# Reading a Basic, Strand-Edged Surface: Binder Design Against the Tse2 Toxin Domain

The target is the Tse2 ADP-ribosyltransferase toxin domain from Pseudomonadota. The site chosen on it poses a mixed chemical problem: exposed strands rich in arginine and threonine lie beside loops that carry lysines and aromatic rings. A binder must answer positive charge, satisfy polar backbone and still find enough nonpolar surface to bury. Every structure and outcome below is computed; none has been tested at the bench.

Target sequence: MAKTQTRLYRGVRKESFPDGVIVEEHAVPGVLYPSFTDSSHQTVVGGKAVTRTRPADVYPYLHGGREVIDPGRGTSLFDKTNAFGSKHWWYFSIPEGTVIPDSLRIRHTGYNETYKAEHYQIEAATLRMQLDAYKGALDNLARNAIVKRYEDAR

Starting binder, 94 residues: MSLAEELEEKSKEFLSEVSDGDADGFIVFVKLNGKPTALIFKFDDGKFELQNFVDNATEATVESYADEIDRDGDVDIYALNLDSDADRDFELDE

In silico complex, binder last:
Amino acid sequence: MAKTQTRLYRGVRKESFPDGVIVEEHAVPGVLYPSFTDSSHQTVVGGKAVTRTRPADVYPYLHGGREVIDPGRGTSLFDKTNAFGSKHWWYFSIPEGTVIPDSLRIRHTGYNETYKAEHYQIEAATLRMQLDAYKGALDNLARNAIVKRYEDAR
Amino acid sequence: MSLAEELEEKSKEFLSEVSDGDADGFIVFVKLNGKPTALIFKFDDGKFELQNFVDNATEATVESYADEIDRDGDVDIYALNLDSDADRDFELDE
């Protein structure tokens, strides 16, 4: 049974997980979901406000009339908290030794020079994983992280 | 003070004047004596902290780092011309 090899952190935006939910202490549904559609946000370029479009993390596609996804893209994790600061982000912690559902894998993808942290990715373990199964597996991983935290606290 | 330290300090001073630190990353494309450098900062705990320093930077270099940041967070990009006070800010896309 595969387990996480180090403590990992998932940053989520506070606007997506606003109030009544404590991301850092609960397995909130969707806390580990990647983006599935392109989005837009405002940034500053050359002293002017501009709109940038951010590509989705994962693009589901139809196979046999069902939405499916492939490995290779997924949910970003870092081995340090606060990679994006605390102003706009909550951080969900996944302890070392957390059980990884068999339908998922966590792959080390390299060092991120900008955030000064090792980057990892949660992805489907096989081709053409059904999207609903993928979301369910991600929610199971989040619950497994909470279980591991309780086991460690004993 | 070294050139790298001077560019860092000038970039932090500039960012403090023009930014509220609302992004996840800040790139300052600095020109001094006709030579461009890219400095990449994070704003955390009320401070701009230098993450990387790239000599002989180009707009493509800046775009590459901006894309890296923008993959997971938000990035602000600034241009700082230290060769002229009248042209402190300039557009990256001409």
């Amino acid at each position: 049974m595969a387990k996480t090899q180090t403590r990992l952190y998932r940053g989520v935006r506070k606007e997506s997980f606003p109030d009544g939910v404590i991301v850092e202490e609960h397995a909130v549904p969707g806390v580990l979901y990647p983006s599935f559609t392109d989005s837009s946000h405002q940034t500053v370029v050359g002293g002017k406000a501009v709109t940038r479009t951010r590509p989705a993390d994962v693009y589901p596609y139809l196979h046999g009339g069902r939405e499916v996804i492939d490995p290779g893209r997924g949910t970003s994790l870092f081995d340090k908290t606060n990679a994006f600061g605390s102003k706009h982000w909550w951080y969900f912690s996944i302890p070392e030794g957390t059980v990884i559902p068999d339908s998922l894998r966590i792959r080390h993808t390299g060092y991120n020079e900008t955030y000064k942290a090792e980057h990892y990715q949660i992805e489907a373990a096989t081709l053409r994983m059904q999207l609903d199964a993928y979301k369910g597996a991600l929610d199971n991983l989040a619950r497994n992280a909470i279980v591991k935290r309780y086991e460690d606290a004993r | 003070m070294s050139l790298a330290e001077e560019l860092e300090e000038k970039s932090k001073e500039f960012l403090s004047e023009v930014s509220d630190g609302d992004a996840d990353g800040f790139i300052v494309f600095v020109k001094l004596n006709g030579k461009p450098t890219a400095l990449i900062f994070k704003f955390d705990d009320g401070k701009f902290e230098l993450q990387n320093f790239v000599d002989n930077a180009t707009e493509a270099t800046v775009e590459s780092y901006a894309d890296e940041i923008d993959r997971d967070g938000d990035v602000d990009i600034y241009a700082l011309n230290l060769d002229s006070d009248a042209d402190r800010d300039f557009e990256l896309d001409e």

The starting binder meets the target's basic groups with acids. Its D22 pairs with the target's K87, D24 with R13, D67 with R52, and D70 and D74 with R54. Strand 4 of the binder, around I77, bonds backbone to backbone with the target's V44 and G46. Each mutant below is compared with the best design so far.

## 1. I to L at position 40, K to L at 42, Q to L at 51

Predicted binding is greatly reduced, and the best design so far stays as it is. Before the change, K42 on strand 2 hydrogen-bonds through its side chain to the backbone of the target's N82, while I40 and Q51 make only slight contact near T114. The mutant yields no trustworthy placement, so its new contacts cannot be read. One plausible factor is that leucine at position 42 cannot make lysine's hydrogen bond, but the three mutations are not separated.

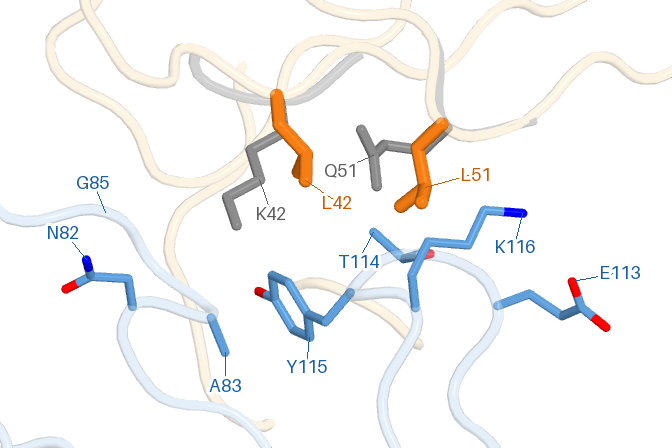
Mutations K42L and Q51L, laid onto the earlier design's pose, near the target's N82, A83, G85, E113, T114, Y115 and K116; old side chains are gray, new ones orange and target residues blue. Dashes in these pictures mark polar contacts in a single prediction; the discussion ignores those that don't recur across predictions.

## 2. G to E at position 21, D to N at 22

The predicted effect is strongly negative, and neither mutation is kept. In the loop before strand 1, D22 forms a salt bridge with the target's K87, and its backbone bonds to H88; G21 only grazes K87. Again the mutant has no reliable pose. Asparagine is about the size of aspartate but neutral, so the lost charge opposite K87 may matter. The share due to G21E is unknown.

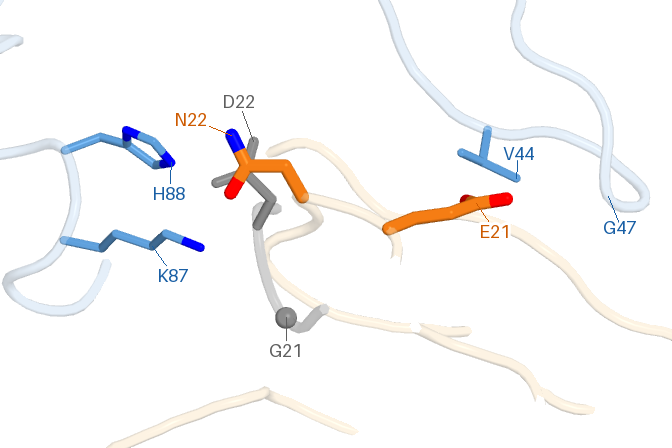
Mutations D22N and G21E, laid onto the earlier design's pose, near the target's V44, G47, K87 and H88.

## 3. K to I at position 42, I to Q at 69

This mutant is also predicted to bind far less well, so the starting design remains the reference. K42 again gives up its hydrogen bond to the backbone of N82. I69, on helix 2, rests against the target's T114 and bonds through its backbone to Y115. With no dependable pose, the replacements' contacts are unknown. Each mutation swaps polar for nonpolar or the reverse, which may suit neither spot, though the pair cannot be untangled.

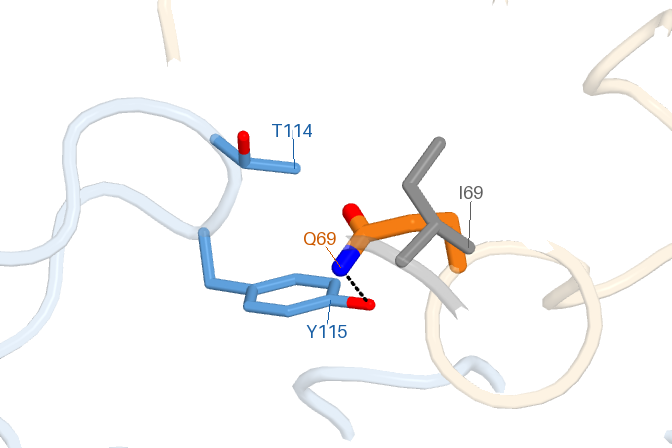
Mutation I69Q near the target's T114 and Y115.

## 4. D to E at position 22, D to E at 24, I to V at 40

Predicted binding drops sharply, and nothing is carried forward. D22 holds K87, while D24 pairs with the target's R13, hydrogen-bonds to W89 and lies against F84 and W89. Both glutamates keep the negative charge, so charge alone does not account for the result. Their extra length may fit this loop poorly; no confident placement exists to show it, and I40V changes at the same time.

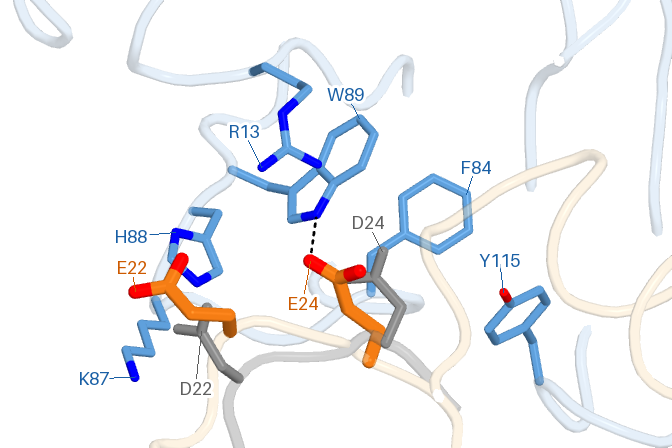
Mutations D24E and D22E near the target's R13, F84, K87, H88, W89 and Y115.

## 5. G to F at position 25

Predicted binding is greatly improved, and F25 joins the best design so far. G25, at strand 1, has no steady contact with the target. F25 lies against the target's F84, T114 and Y115. Some polar contacts disappear, including D24 with R13, E68 with T114 and D74 with H41. The likely gain is nonpolar, aromatic surface where glycine offers no side chain, and this mutation stands alone, so the improvement belongs to it.

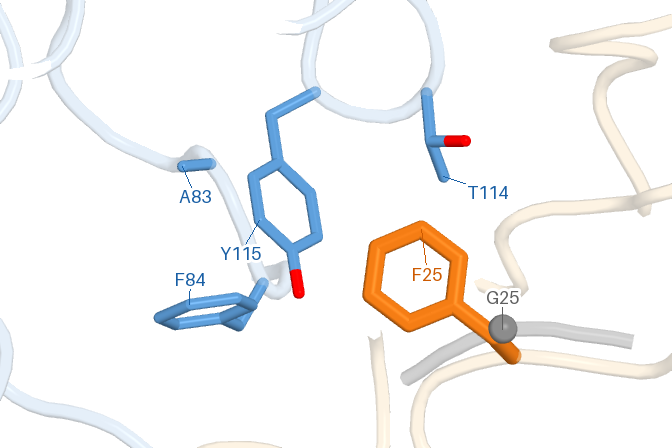
Mutation G25F near the target's A83, F84, T114 and Y115.

## 6. D to S at position 44, D to G at 74, E to M at 91

The outcome is a large predicted loss, and the design with F25 stands. D44 on strand 2 hydrogen-bonds to the target's N82 and S86 and sits against G85. D74 forms salt bridges with R13 and R54, and E91 pairs with K48. All three replacements lose steady contact. Removing three negative charges from a basic surface is a reasonable explanation, although no single loss can be blamed.

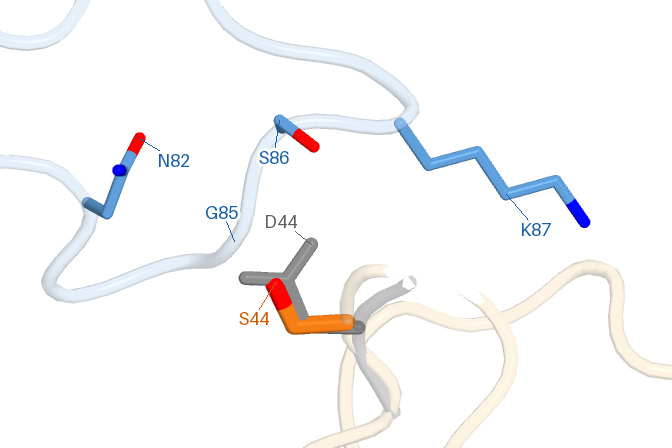
Mutation D44S near the target's N82, G85, S86 and K87.

## 7. Q to M at position 51, D to F at 70

Predicted binding is improved, and both mutations are carried forward. M51 on strand 3 keeps its backbone bond to the target's K116 and touches Y115 as well as T114. On helix 2, D70 gives up its salt bridge with R54 and its hydrogen bond to H41; F70 instead spreads across H41, T43, R52, T53 and R54, keeping the backbone bond to R54. Broader nonpolar contact may outweigh the lost charge pairing, but the two mutations share the credit.

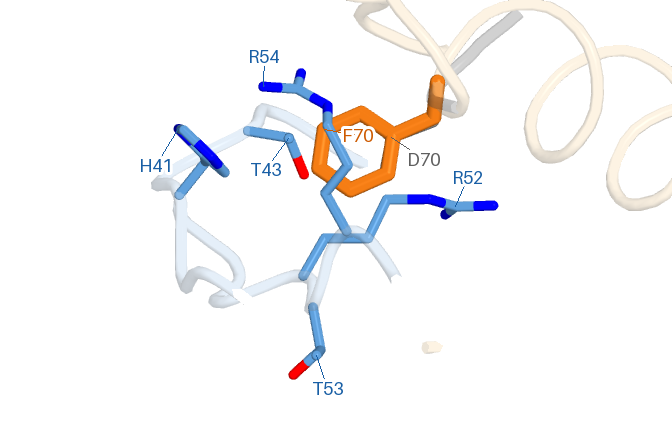
Mutation D70F near the target's H41, T43, R52, T53 and R54.

## 8. N to R at position 52, D to E at 72, G to A at 73

The predicted effect is positive, and all three mutations enter the best design so far. The binder's R52 lies along the target's E113, where N52 makes only slight contact. D72 sits near the target's D57, a like charge; E72 loses that clash and hydrogen-bonds to S76, still touching F84. A73 keeps its backbone bond to R54 and adds contact with F84. Better charge matching may contribute, but the mutations are not tested apart.

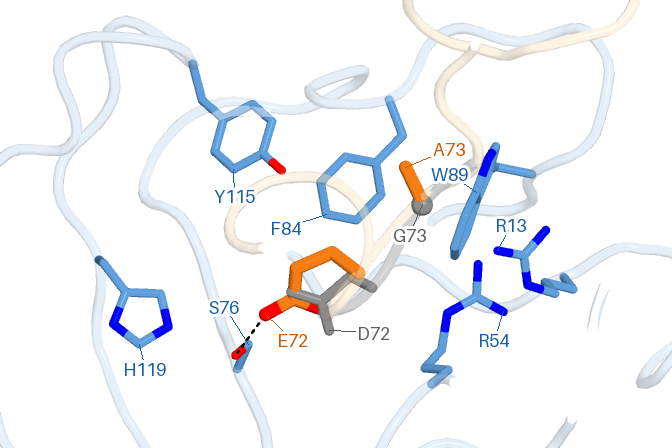
Mutations D72E and G73A near the target's R13, R54, S76, F84, W89, Y115 and H119.

## 9. F to Y at position 70

Predicted binding is far weaker, and F70 is retained. Y70 still touches the target's T43 and R52 and keeps the backbone bond to R54, but its contacts with H41, T53 and R54's side are gone. Elsewhere, F25 leaves F84 and D24 leaves W89. The two side chains differ only by a hydroxyl, so the added polarity is probably unwelcome here. This is a clean single comparison.

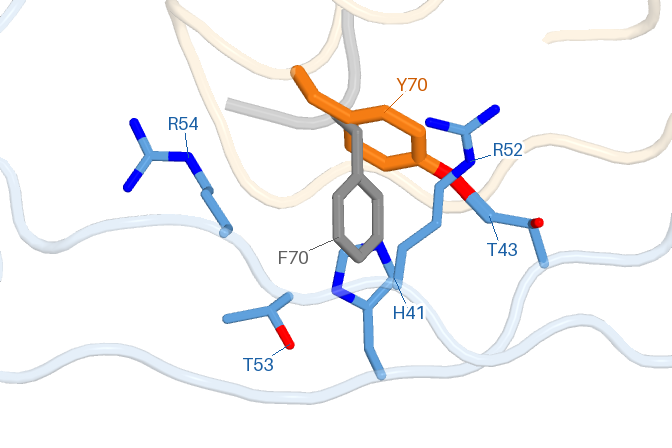
Mutation F70Y near the target's H41, T43, R52, T53 and R54.

## 10. R to A at position 52, I to P at 69, D to E at 74

This combination carries a large predicted penalty and is set aside. A52 loses the binder's contact with E113. P69 gives up I69's contact with T114 and only grazes Y115. E74 keeps a salt bridge with the target's R13 but not the one with R54, and F70 parts from H41 and T43. Proline is known to disrupt helices, which may explain part of the loss at position 69; the other two mutations may add to it.

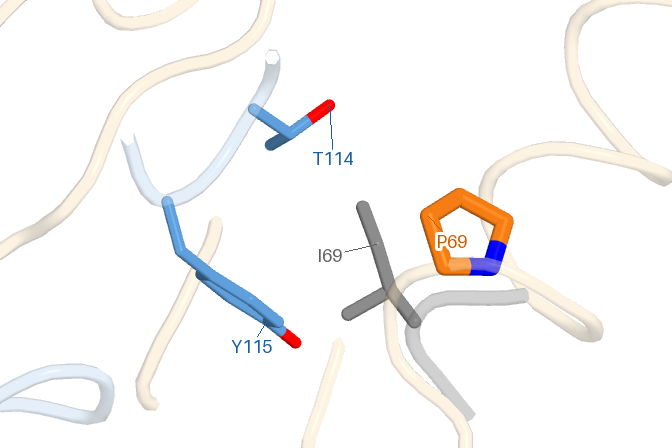
Mutation I69P near the target's T114 and Y115.

## 11. A to M at position 66, E to I at 72, D to F at 76

Predicted binding is reduced, and the best design so far is unchanged. M66 gains contact with the target's R52, I72 reaches W89 as well as F84, and F76 touches T43 and V44. Yet I72 lacks E72's hydrogen bond to S76, F76 lacks D76's bond to the backbone of V44, and F70 leaves H41 and T43. Added nonpolar contact may not repay the lost polar bonds, though the cause is shared among three mutations.

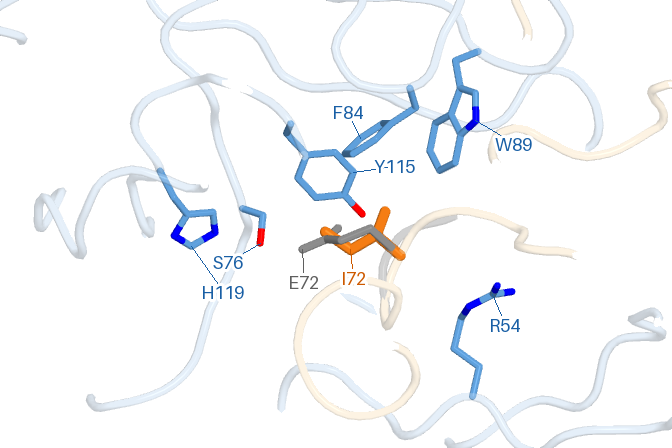
Mutation E72I near the target's R54, S76, F84, W89, Y115 and H119.

## 12. D to E at position 22, D to L at 24

Predicted binding falls steeply, so both aspartates remain. E22 keeps the salt bridge with the target's K87 but loses the backbone bond to H88. L24 trades D24's contacts with W89, including a hydrogen bond, for contact with F84. Leucine cannot replace that hydrogen bond, which may be part of the cost. F25 also leaves F84, and the two mutations remain inseparable.

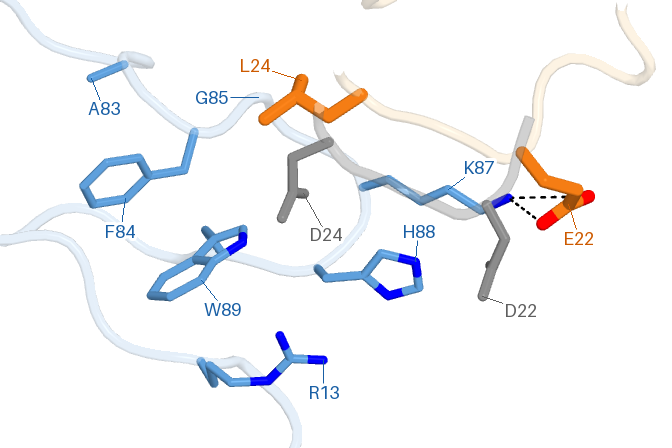
Mutations D24L and D22E near the target's R13, A83, F84, G85, K87, H88 and W89.

## 13. D to E at position 76

Predicted binding is essentially unchanged, and D76 stays in the best design so far. E76 still touches the target's V44 but loses the side-chain hydrogen bond to its backbone. Nearby, V75 gains a backbone bond to T43, while F70 loses contact with T43. The preserved negative charge may help explain the tolerance.

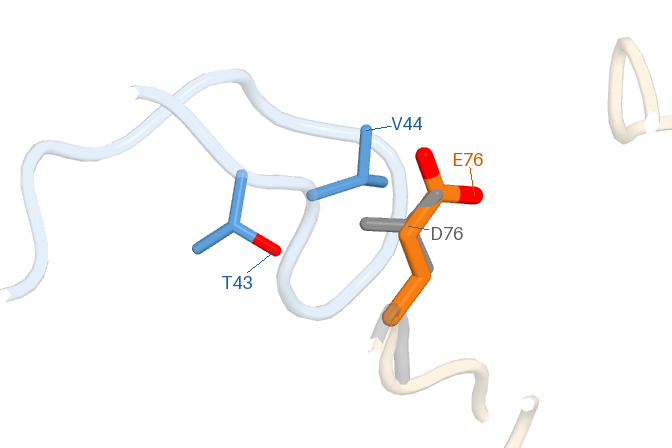
Mutation D76E near the target's T43 and V44.

## 14. K to E at position 42, M to Q at 51, I to V at 69

The predicted effect is heavily negative, and none of these mutations is kept. In the best design so far, K42 bonds to the backbone of N82, M51 touches T114, Y115 and K116, and I69 meets T114. The mutant has no reliable pose to compare. Smaller or more polar side chains at 51 and 69 may sacrifice nonpolar contact, but K42E also reverses a charge, so the cause stays open.

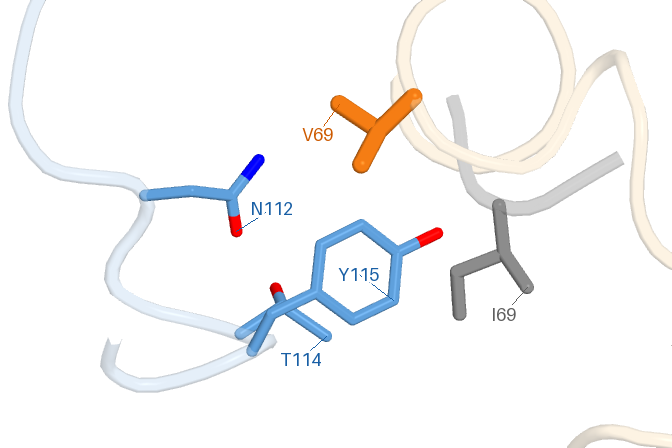
Mutation I69V, laid onto the earlier design's pose, near the target's N112, T114 and Y115.

## 15. A to Q at position 66, D to E at 76, L to M at 92

Predicted binding is reduced, and the mutations are not adopted. Q66 makes only slight contact with the target's R52, as A66 does. M92 loses L92's contact with V45, and F70 again leaves H41 and T43. D76E is neutral by itself, so the loss more likely involves A66Q, L92M or the combination; the contacts do not settle which.

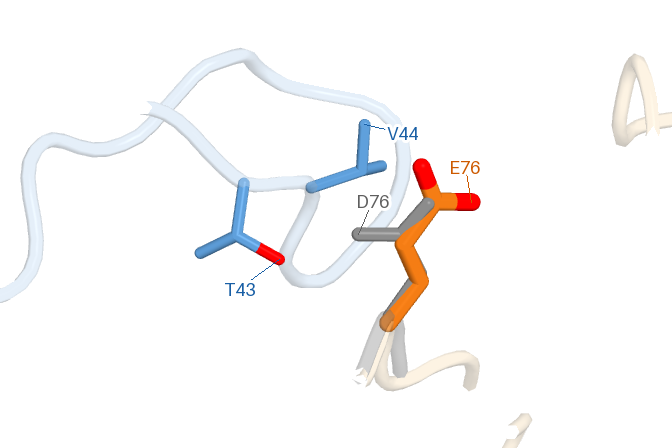
Mutation D76E near the target's T43 and V44.

## The final design

The overall best is the mutant from the eighth trial, with F25, M51, R52, F70, E72 and A73. Its predicted binding is far better than the starting design's, and its modelled interface is confident.

Final binder: MSLAEELEEKSKEFLSEVSDGDADFFIVFVKLNGKPTALIFKFDDGKFELMRFVDNATEATVESYADEIFREADVDIYALNLDSDADRDFELDE

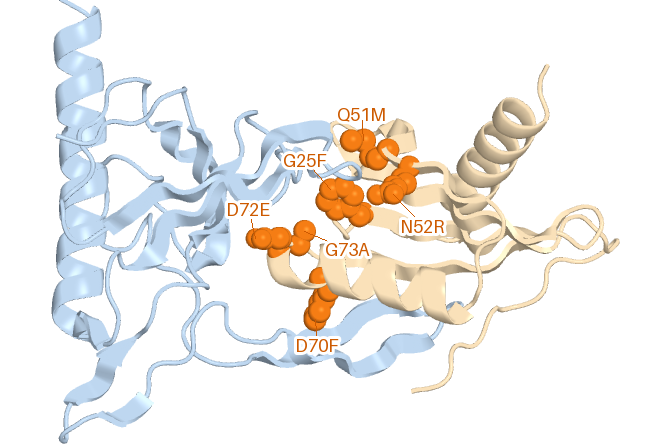
The whole final complex, with the target pale blue, the binder pale orange and the side chains that differ from the start shown as orange spheres.

## What this target wants from a binder

The predictions favor aromatic surface at two binder positions. F25 meets the target's F84 and Y115, and its benefit is isolated. F70 covers the strand residues from H41 to R54; it arrives together with M51, but the tyrosine comparison supports a ring without a hydroxyl.

Around these rings, the predictions favor keeping acids opposite the basic groups: D22 for K87, D24 beside W89, D44 by N82 and S86, and D74 between R13 and R54. Every mutant that alters them fares far worse, even when glutamate preserves the charge, though always alongside other mutations. Position 76 is more forgiving, accepting either acid.

K42 and I69 also appear worth keeping, since all their replacements fall in strongly weakened combinations. R52, E72 and A73 are favored as a set, with the binder's R52 facing the target's E113. What to avoid, then, is trading these acids for neutral side chains, placing polar groups where F70 lies, or assuming that extra nonpolar contact repays a lost hydrogen bond.